Minibinder mutations at the surface of a DUF669 domain-containing protein

A tryptophan on one strand of the target, a DUF669 domain-containing protein, offered its broad indole ring to two helices of a 92-residue minibinder. Nearby, an extended stretch of the binder ran along the target's strands and hydrogen-bonded to their backbone. All structures here were modeled, so every effect on binding is a prediction rather than a measurement.

Target sequence: MAIKMSYNSGFQVTPEGTYTVLVDDISIETAKNGNEYLSLRLAVQNNEIVKTIRIPYWQNADTGEYRLFDLMNIAKAFGIPEDTEYQSYDEFFAALSEYSEVPISVRIEHYTNPNTGKVSLNLRDIKPADDLQDLVNPFI

Starting binder sequence: SKDDFSDEELDEVVDFALEEGENSKTPGPPAVESDDLDEIEELEEELAEEILSKLDKAESVEEMKEKIREFKEVFGGGNQFLTNAIKDYLLN

Predicted structure:
């Protein structure tokens, strides 16, 4: 038997809105069921508090593919030049790791699970932070 | 309940669930506000339970497809974890 403490009941969720964030970790993870996913860790600043958000981009276990639309949005947000070619997903993910401190723009929406009341985040409009071109990087 | 449907009907729903959809602009996967990777798995399992509960209550193939379509509009049609959970439920 174990007693598990949980303090993330959803009322501390970062409010909906558009944020400049840093991707400060990019890793390939394996879930307990053996499925793999690309995990992006975002640092989001809200009212002088830095919050951590993780996004899992799941690999299709039958085909080994990732959803290209998602990967292209990430690459574009980092400013990877158009027409850049990679020989494999592994090469591409290694290249993404070199952009771990590049700021990007995201729009956060909430989803509340009606059965559990837990709030998860839907991240939209992932794009380059240079849409904020007159601002100093808030993470320096 | 899935037990009220023929194998052909269930295969039709599975085929629908596996479709990428009409456009690739569906939302990406749900994210968690945590540094704990176990919370990613917990979130996906809880969302899978949500969709599977709705499928279990459905009274027609059309209703099952509608529930899956609604779920994909929120969480993206390419979410392999959720799609695999639907497939396993309907075929097992």
């Amino acid at each position: 038997m174990a007693i598990k403490m949980s303090y993330n009941s959803g009322f501390q969720v970062t409010p909906e809105g558009t944020y400049t964030v840093l991707v400060d970790d990019i890793s390939i993870e394996t879930a307990k069921n053996g499925n793999e996913y690309l995990s992006l860790r975002l640092a989001v600043q809200n009212n002088e508090i830095v919050k951590t958000i993780r996004i899992p981009y799941w690999q299709n276990a039958d085909t080994g593919e990732y959803r290209l639309f998602d990967l292209m949005n990430i690459a574009k947000a980092f400013g990877i030049p158009e027409d850049t070619e990679y020989q494999s997903y592994d090469e591409f993910f290694a290249a993404l790791s070199e952009y771990s401190e590049v700021p990007i723009s995201v729009r956060i929406e909430h989803y509340t699970n009606p059965n559990t009341g837990k709030v998860s985040l839907n991240l939209r409009d992932i794009k380059p932070a240079d849409d904020l071109q007159d601002l100093v990087n808030p993470f320096i | 309940s899935k037990d009220d449907f023929s194998d052909e009907e269930l295969d039709e729903v599975v085929d629908f669930a596996l479709e990428e959809g009409e456009n690739s602009k569906t939302p990406g996967p749900p994210a968690v506000e945590s540094d704990d990777l176990d919370e990613i798995e917990e979130l996906e399992e809880e969302l899978a339970e949500e969709i599977l509960s709705k499928l279990d209550k459905a009274e027609s193939v059309e209703e099952m497809k509608e529930k899956i379509r609604e779920f994909k509009e929120v969480f993206g049609g390419g979410n392999q974890f959720l799609t695999n959970a639907i497939k396993d439920y309907l075929l097992n």

Each mutant was compared with its parent, the best design up to that point. Mutated positions always belong to the binder.

The first mutant, P to A at position 29 with Q to N at position 80, was predicted to be beneficial. The loop proline had rested against target I55, P56 and Y57. Alanine instead made backbone hydrogen bonds to target N122 and L123, plausibly helped by the amide hydrogen that proline lacks. In helix 4, the shorter N80 bonded to the backbone of target W58 rather than to N60. Both mutations were carried forward.

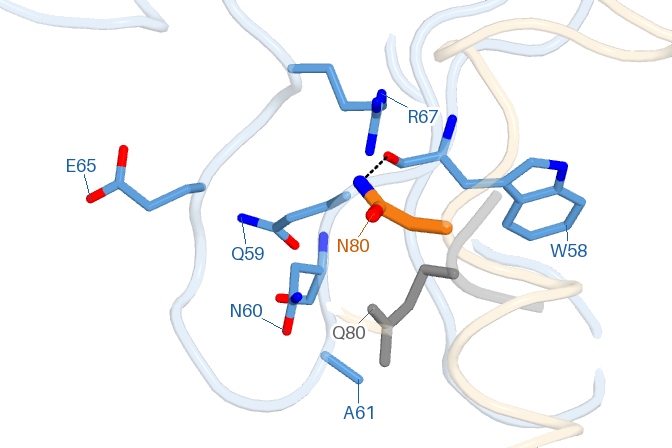
Q to N at position 80 near target W58, Q59 and N60, with the old side chain gray, the new one orange and target residues blue. Here and below, any dashes link polar atoms that lie close in one sampled model; a bond that most other predictions lack is treated as absent in the text.

E to R at position 33 with E to L at position 42 was predicted to be deleterious. The loop glutamate had hydrogen-bonded to target T14 and formed a salt bridge with target K51. Arginine, whose charge would repel that lysine, only lay against target V13, and binder A29 and S34 lost backbone bonds. L42, in helix 2, merely grazed target K118.

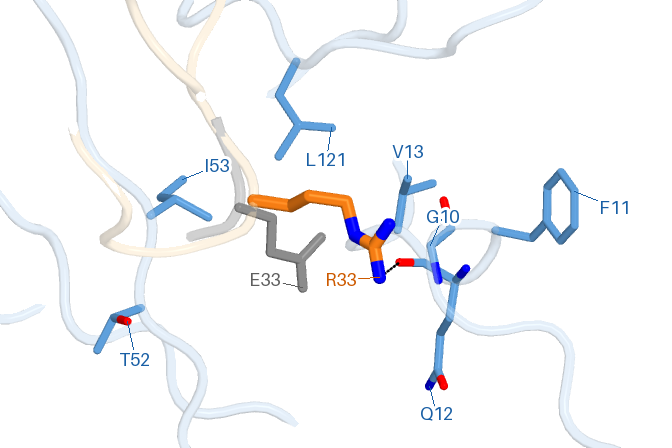
E to R at position 33, with target V13, T52 and I53.

For G to S at position 28 with A to I at position 29, the predicted effect was neutral. Serine touched target R124, while isoleucine kept the backbone bond to target L123, lost the one to N122 and covered I55, P56 and Y57. The added packing in this loop brought no net gain, and the parent stayed.

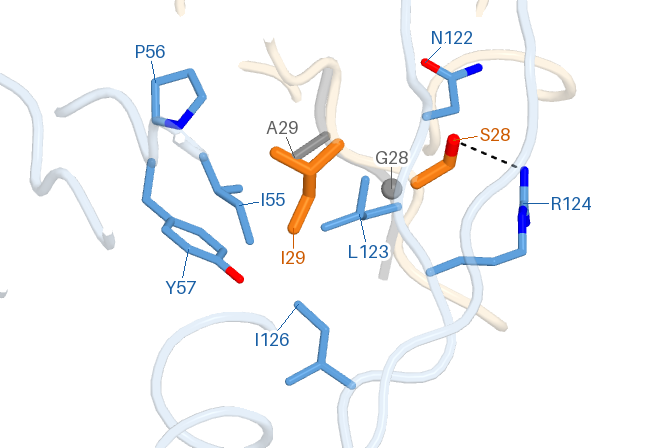
G to S at position 28 and A to I at position 29, among target I55, Y57, L123 and R124.

E to F at position 44 and E to D at position 49, both in helix 2, were together predicted to be beneficial. Phenylalanine gave up glutamate's hydrogen bond to target W58 but lay against both P56 and W58, whose rings suit a nonpolar partner. Neither residue at position 49 held a lasting target contact, so F44 was the likelier cause. Both mutations entered the parent.

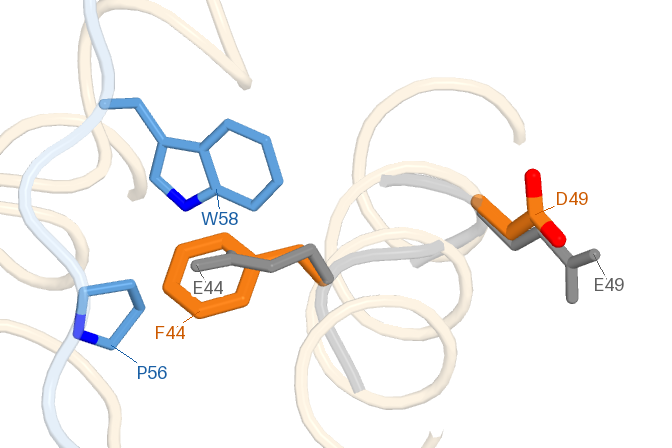
E to F at position 44 and E to D at position 49, with target P56 and W58.

A mutant combining A to V at position 29, E to R at position 33, E to G at position 50 and F to Y at position 71 was predicted to be deleterious. Arginine again forfeited the bonds to target T14 and K51, and glycine removed helix 2 contacts with target Y111 and P114. Valine added packing on target P56 and Y57, while Y71 in helix 3 found no stable partner.

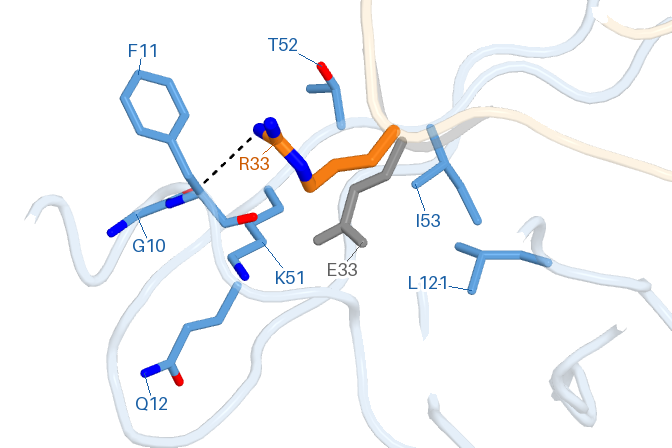
E to R at position 33, near target F11, K51 and I53.

E to D at position 33 with D to N at position 38 was predicted to be neutral and was not kept. Aspartate preserved the bonds to target T14 and K51, suggesting that a shorter acid could serve here. N38, in helix 2, lost a salt bridge to target K32 without evident cost.

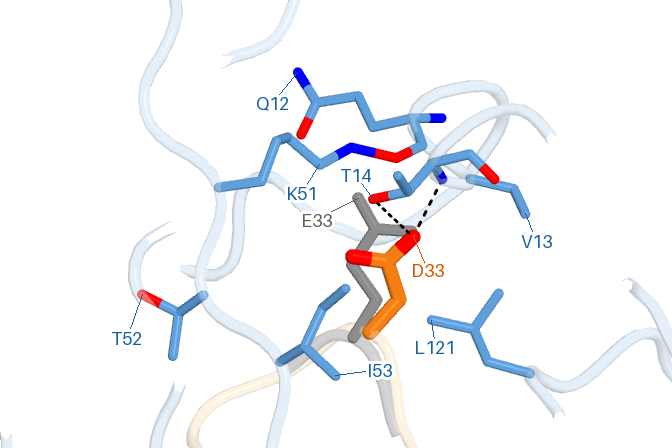
E to D at position 33, beside target V13, T14 and K51.

The prediction for E to P at both positions 33 and 46 was strongly deleterious. The bonds to target T14 and K51 disappeared, as did the salt bridges from binder E46 to target K118 and from binder D35 to target R41 and R54. Besides removing charges, the prolines may have distorted the loop and helix 2.

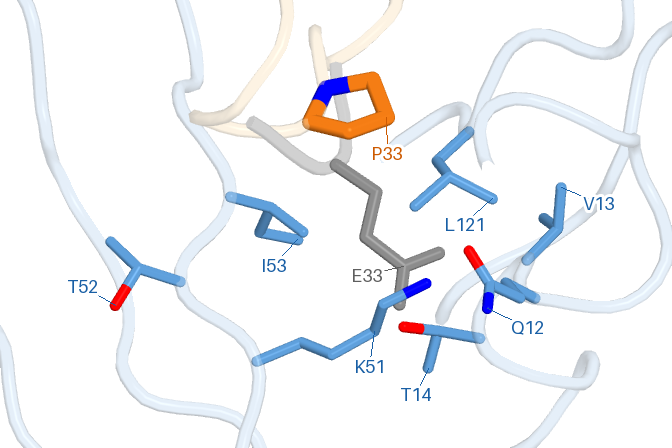
E to P at position 33, with target T14, K51, T52 and I53.

Two reversions, F to E at position 44 and N to Q at position 80, were jointly predicted to be deleterious. Glutamate regained its hydrogen bond to target W58 but lost the packing on P56. Glutamine drew away from target W58 and Q59 and contacted only N60. Either change could have loosened the fit around the tryptophan.

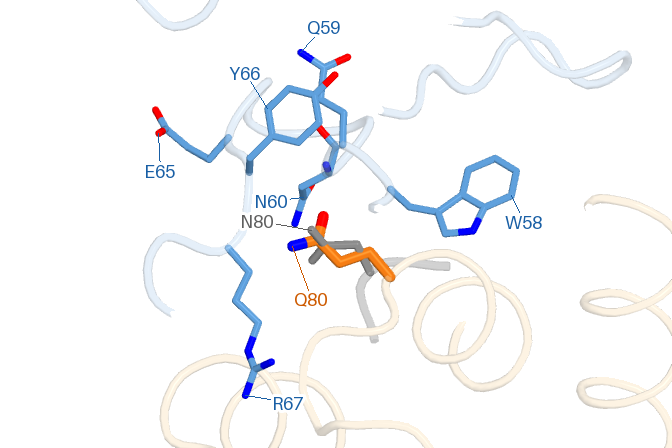
N to Q at position 80, near target W58, Q59 and N60.

Together, A to L at position 31, I to L at position 40, G to S at position 77 and F to W at position 81 were predicted to be strongly deleterious. L31, in the binder's strand, touched more of the target, including I53 and I108, but may have crowded it. L40 traded target R54 for W58, and W81 stayed on W58. Serine lost the backbone bond that the loop glycine had made to that same target tryptophan.

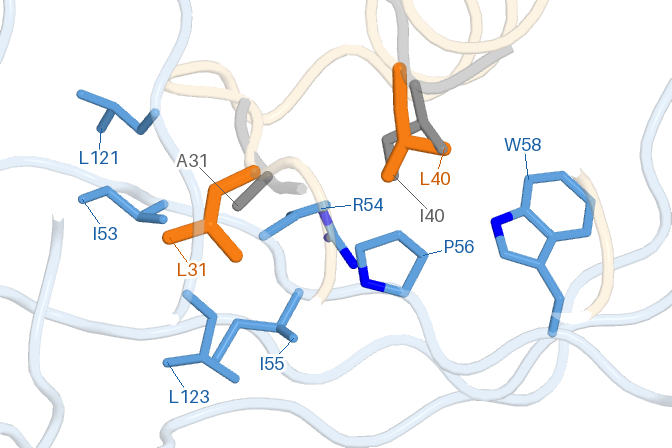
A to L at position 31 and I to L at position 40, among target I53, I55, P56 and W58.

V to I at position 32 with G to N at position 77 was predicted to be deleterious. Isoleucine kept the strand's backbone bond to target R54, whereas asparagine, like serine, lost the one to target W58. That bond may need a loop shape that glycine adopts most easily.

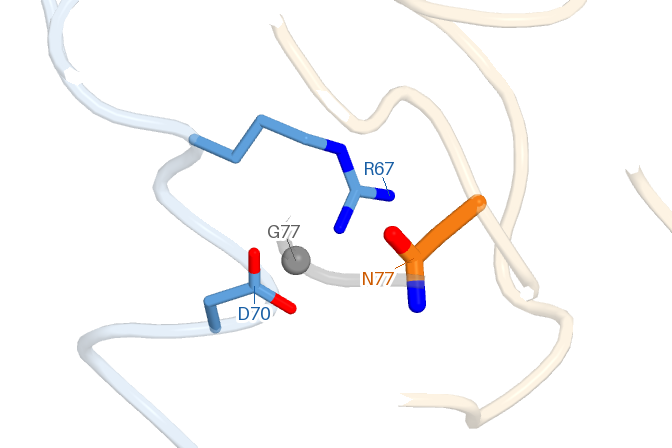
G to N at position 77 near target R67 and D70, with the old binder laid onto the new pose.

I to V at position 40, F to Q at position 44, N to Q at position 80 and T to I at position 83 gave a mutant predicted to be deleterious. Q44 behaved like glutamate, bonding to target W58 without covering P56. V40 kept the same partners, Q80 moved its hydrogen bond to target N60, and I83 had no persistent contact. Losing the ring at position 44 seemed the likeliest cost.

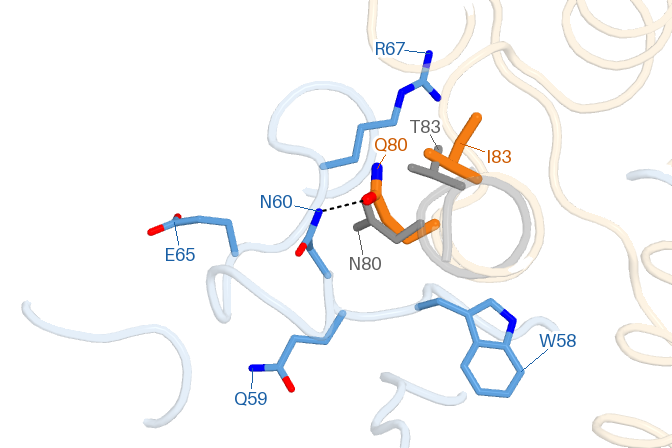
N to Q at position 80 and T to I at position 83, with target W58, Q59 and N60.

Pairing E to K at position 42 with F to Y at position 81 was predicted to be neutral. Lysine only brushed target K118, and tyrosine in helix 4 sat against target W58 as phenylalanine had. The parent was retained.

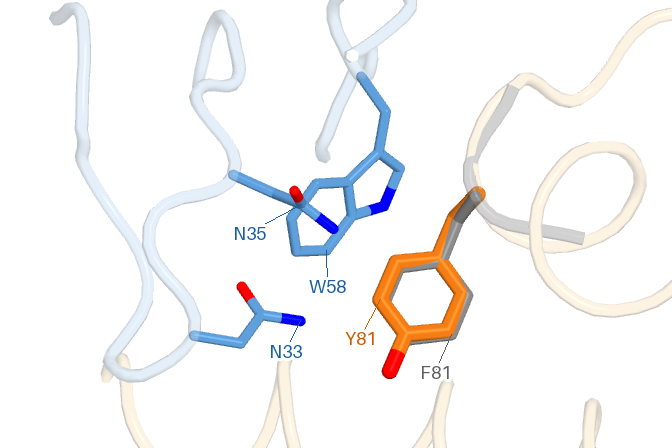
F to Y at position 81, beside target N33, N35 and W58.

The combination of S to A at position 24, G to S at position 28, N to Q at position 80 and F to Y at position 81 was predicted to be beneficial. With alanine rather than isoleucine beside it, S28 lay on target Y57 and hydrogen-bonded to target D70. A24 kept its backbone bond to target R67, which also engaged binder E20, N23 and T26 while releasing G76. Q80 bonded to target N60, and Y81 remained on target W58. A better anchored loop may explain the gain, although no mutation was isolated. All four were carried forward.

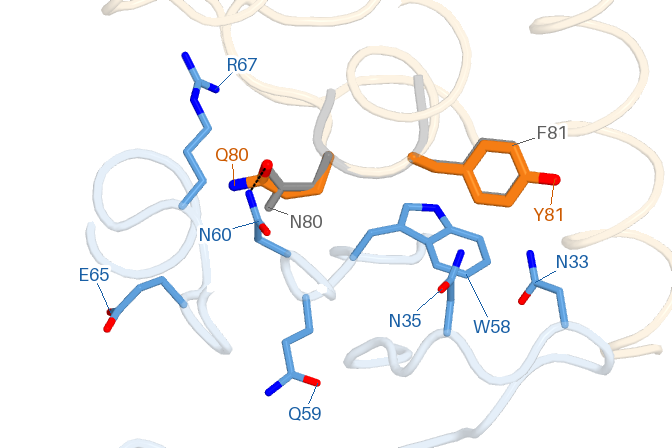
N to Q at position 80 and F to Y at position 81, around target W58, Q59 and N60.

E to L at position 50 with Q to L at position 80 was predicted to be deleterious. L50 still touched target P114, and L80 target W58 and N60. Neither nonpolar side chain could replace the hydrogen bonds to target Y111 and N60, which probably contributed to the decline.

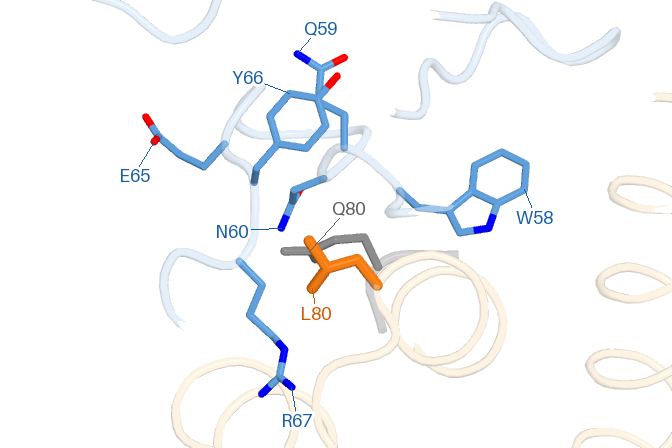
Q to L at position 80, near target W58 and N60.

Changing S to I at position 28 and D to Q at position 49 had a deleterious predicted effect. Isoleucine, bulkier and lacking a hydroxyl, left target Y57 and D70 for N122 and R124, and binder E20, N23 and T26 let go of target R67. Position 49 had little contact before or after.

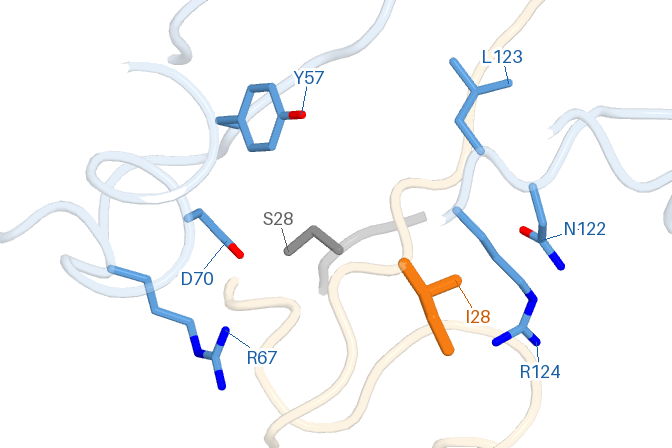
S to I at position 28, among target Y57, D70, N122 and R124.

A to R at position 24, T to P at position 26, E to S at position 33 and D to T at position 49 were collectively predicted to be deleterious. R24 and P26 lost their backbone bonds to target R67, with the arginine settling on target F69. S33 kept the hydrogen bonds to target T14 but no longer reached V13, K51 or I53. T49 held no lasting contact.

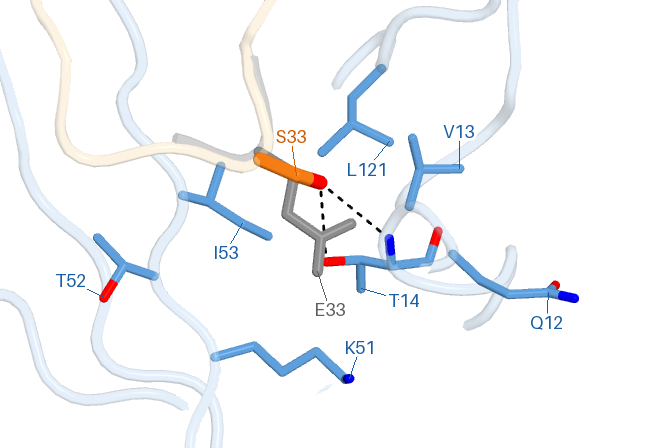
E to S at position 33, with target T14, K51 and L121.

A to I at position 29 with V to K at position 74 was predicted to be deleterious. Lysine in helix 3 retained valine's contacts with target Y111 and R124. Isoleucine reached target I55 and Y57 while binder S28 lost its place on Y57, suggesting that the neighbors competed for this surface.

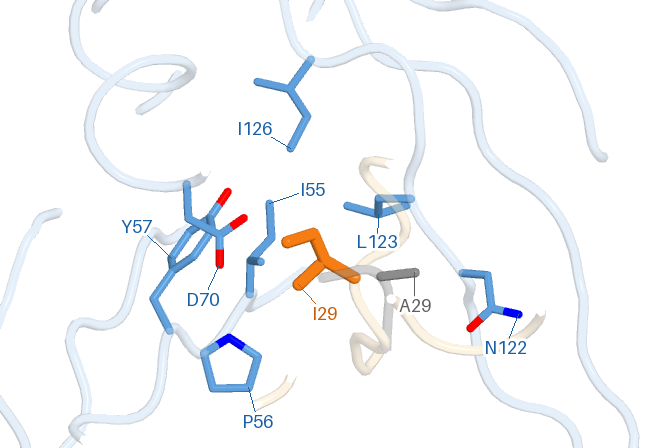
A to I at position 29, beside target I55, Y57 and L123.

For S to D at position 28 with F to Y at position 44, the prediction was deleterious. Aspartate abandoned target Y57 and D70 for R124, consistent with repulsion between the two acids. Tyrosine still covered target P56 and W58, so the contacts did not reveal whether its hydroxyl cost anything.

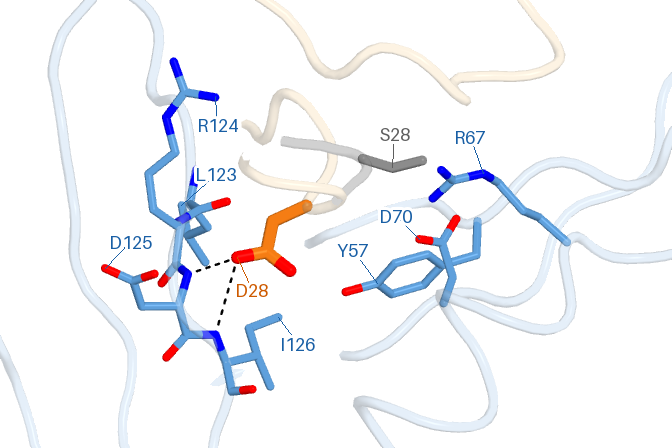
S to D at position 28, near target Y57, D70 and R124.

P to F at position 27 with F to S at position 44 was predicted to be strongly deleterious. F27 left target F69 for a broad patch including Y57, N73 and I126, but binder S28 came off Y57, and binder E20 and N23 released target R67. The small S44 hardly reached target W58. The new loop contacts apparently could not offset these losses.

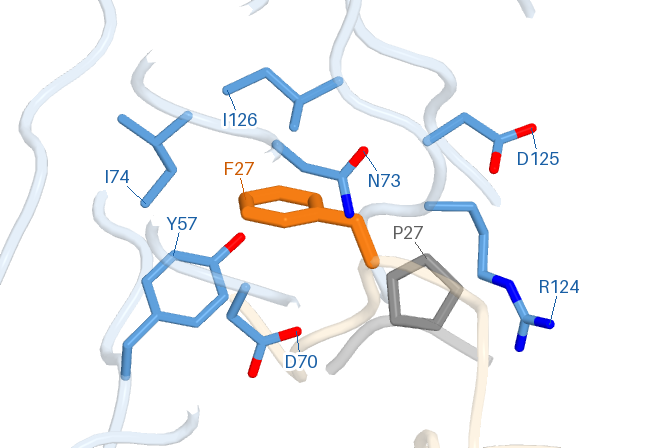
P to F at position 27, among target Y57, D70, N73 and I126.

The best design overall carried S to A at position 24, G to S at position 28, P to A at position 29, E to F at position 44, E to D at position 49 and F to Y at position 81, with position 80 back at glutamine. It was predicted to be far better than the start.

Final binder sequence: SKDDFSDEELDEVVDFALEEGENAKTPSAPAVESDDLDEIEELFEELADEILSKLDKAESVEEMKEKIREFKEVFGGGNQYLTNAIKDYLLN

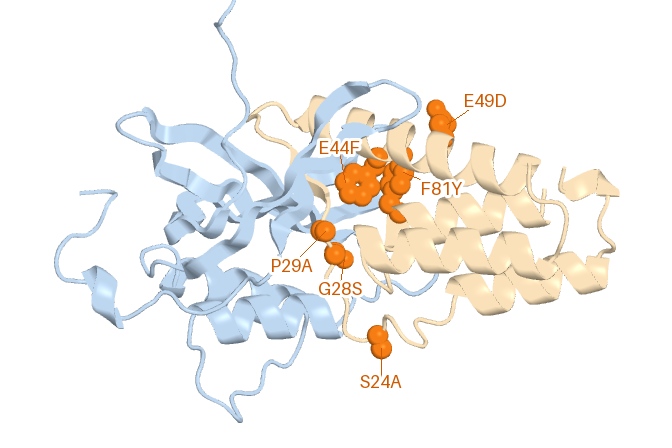
The whole final complex, with the target pale blue, the binder pale orange and side chains that differ from the start as orange spheres.

Because mutations always came in groups, the preferences at single positions were inferences. Around target W58, the predictions favored phenylalanine at binder position 44, where it also covered target P56, and glycine at position 77. Phenylalanine or tyrosine served at position 81, and a hydrogen-bonding amide at position 80. Along the binder's extended stretch, they favored serine at position 28 for target D70, small alanines at positions 29 and 31 for backbone pairing with target L123 and L121, and a loop backbone able to engage target R67. Acids were preferred at position 33, facing target T14 and K51, and at position 50, facing target Y111.

The predictions disfavored designs with arginine or proline at position 33, polar side chains at position 44, isoleucine or aspartate at position 28, or a replacement for the glycine at position 77. They also argued against extra bulk at positions 27, 29 and 31, where larger side chains touched more of the target without yielding a better design.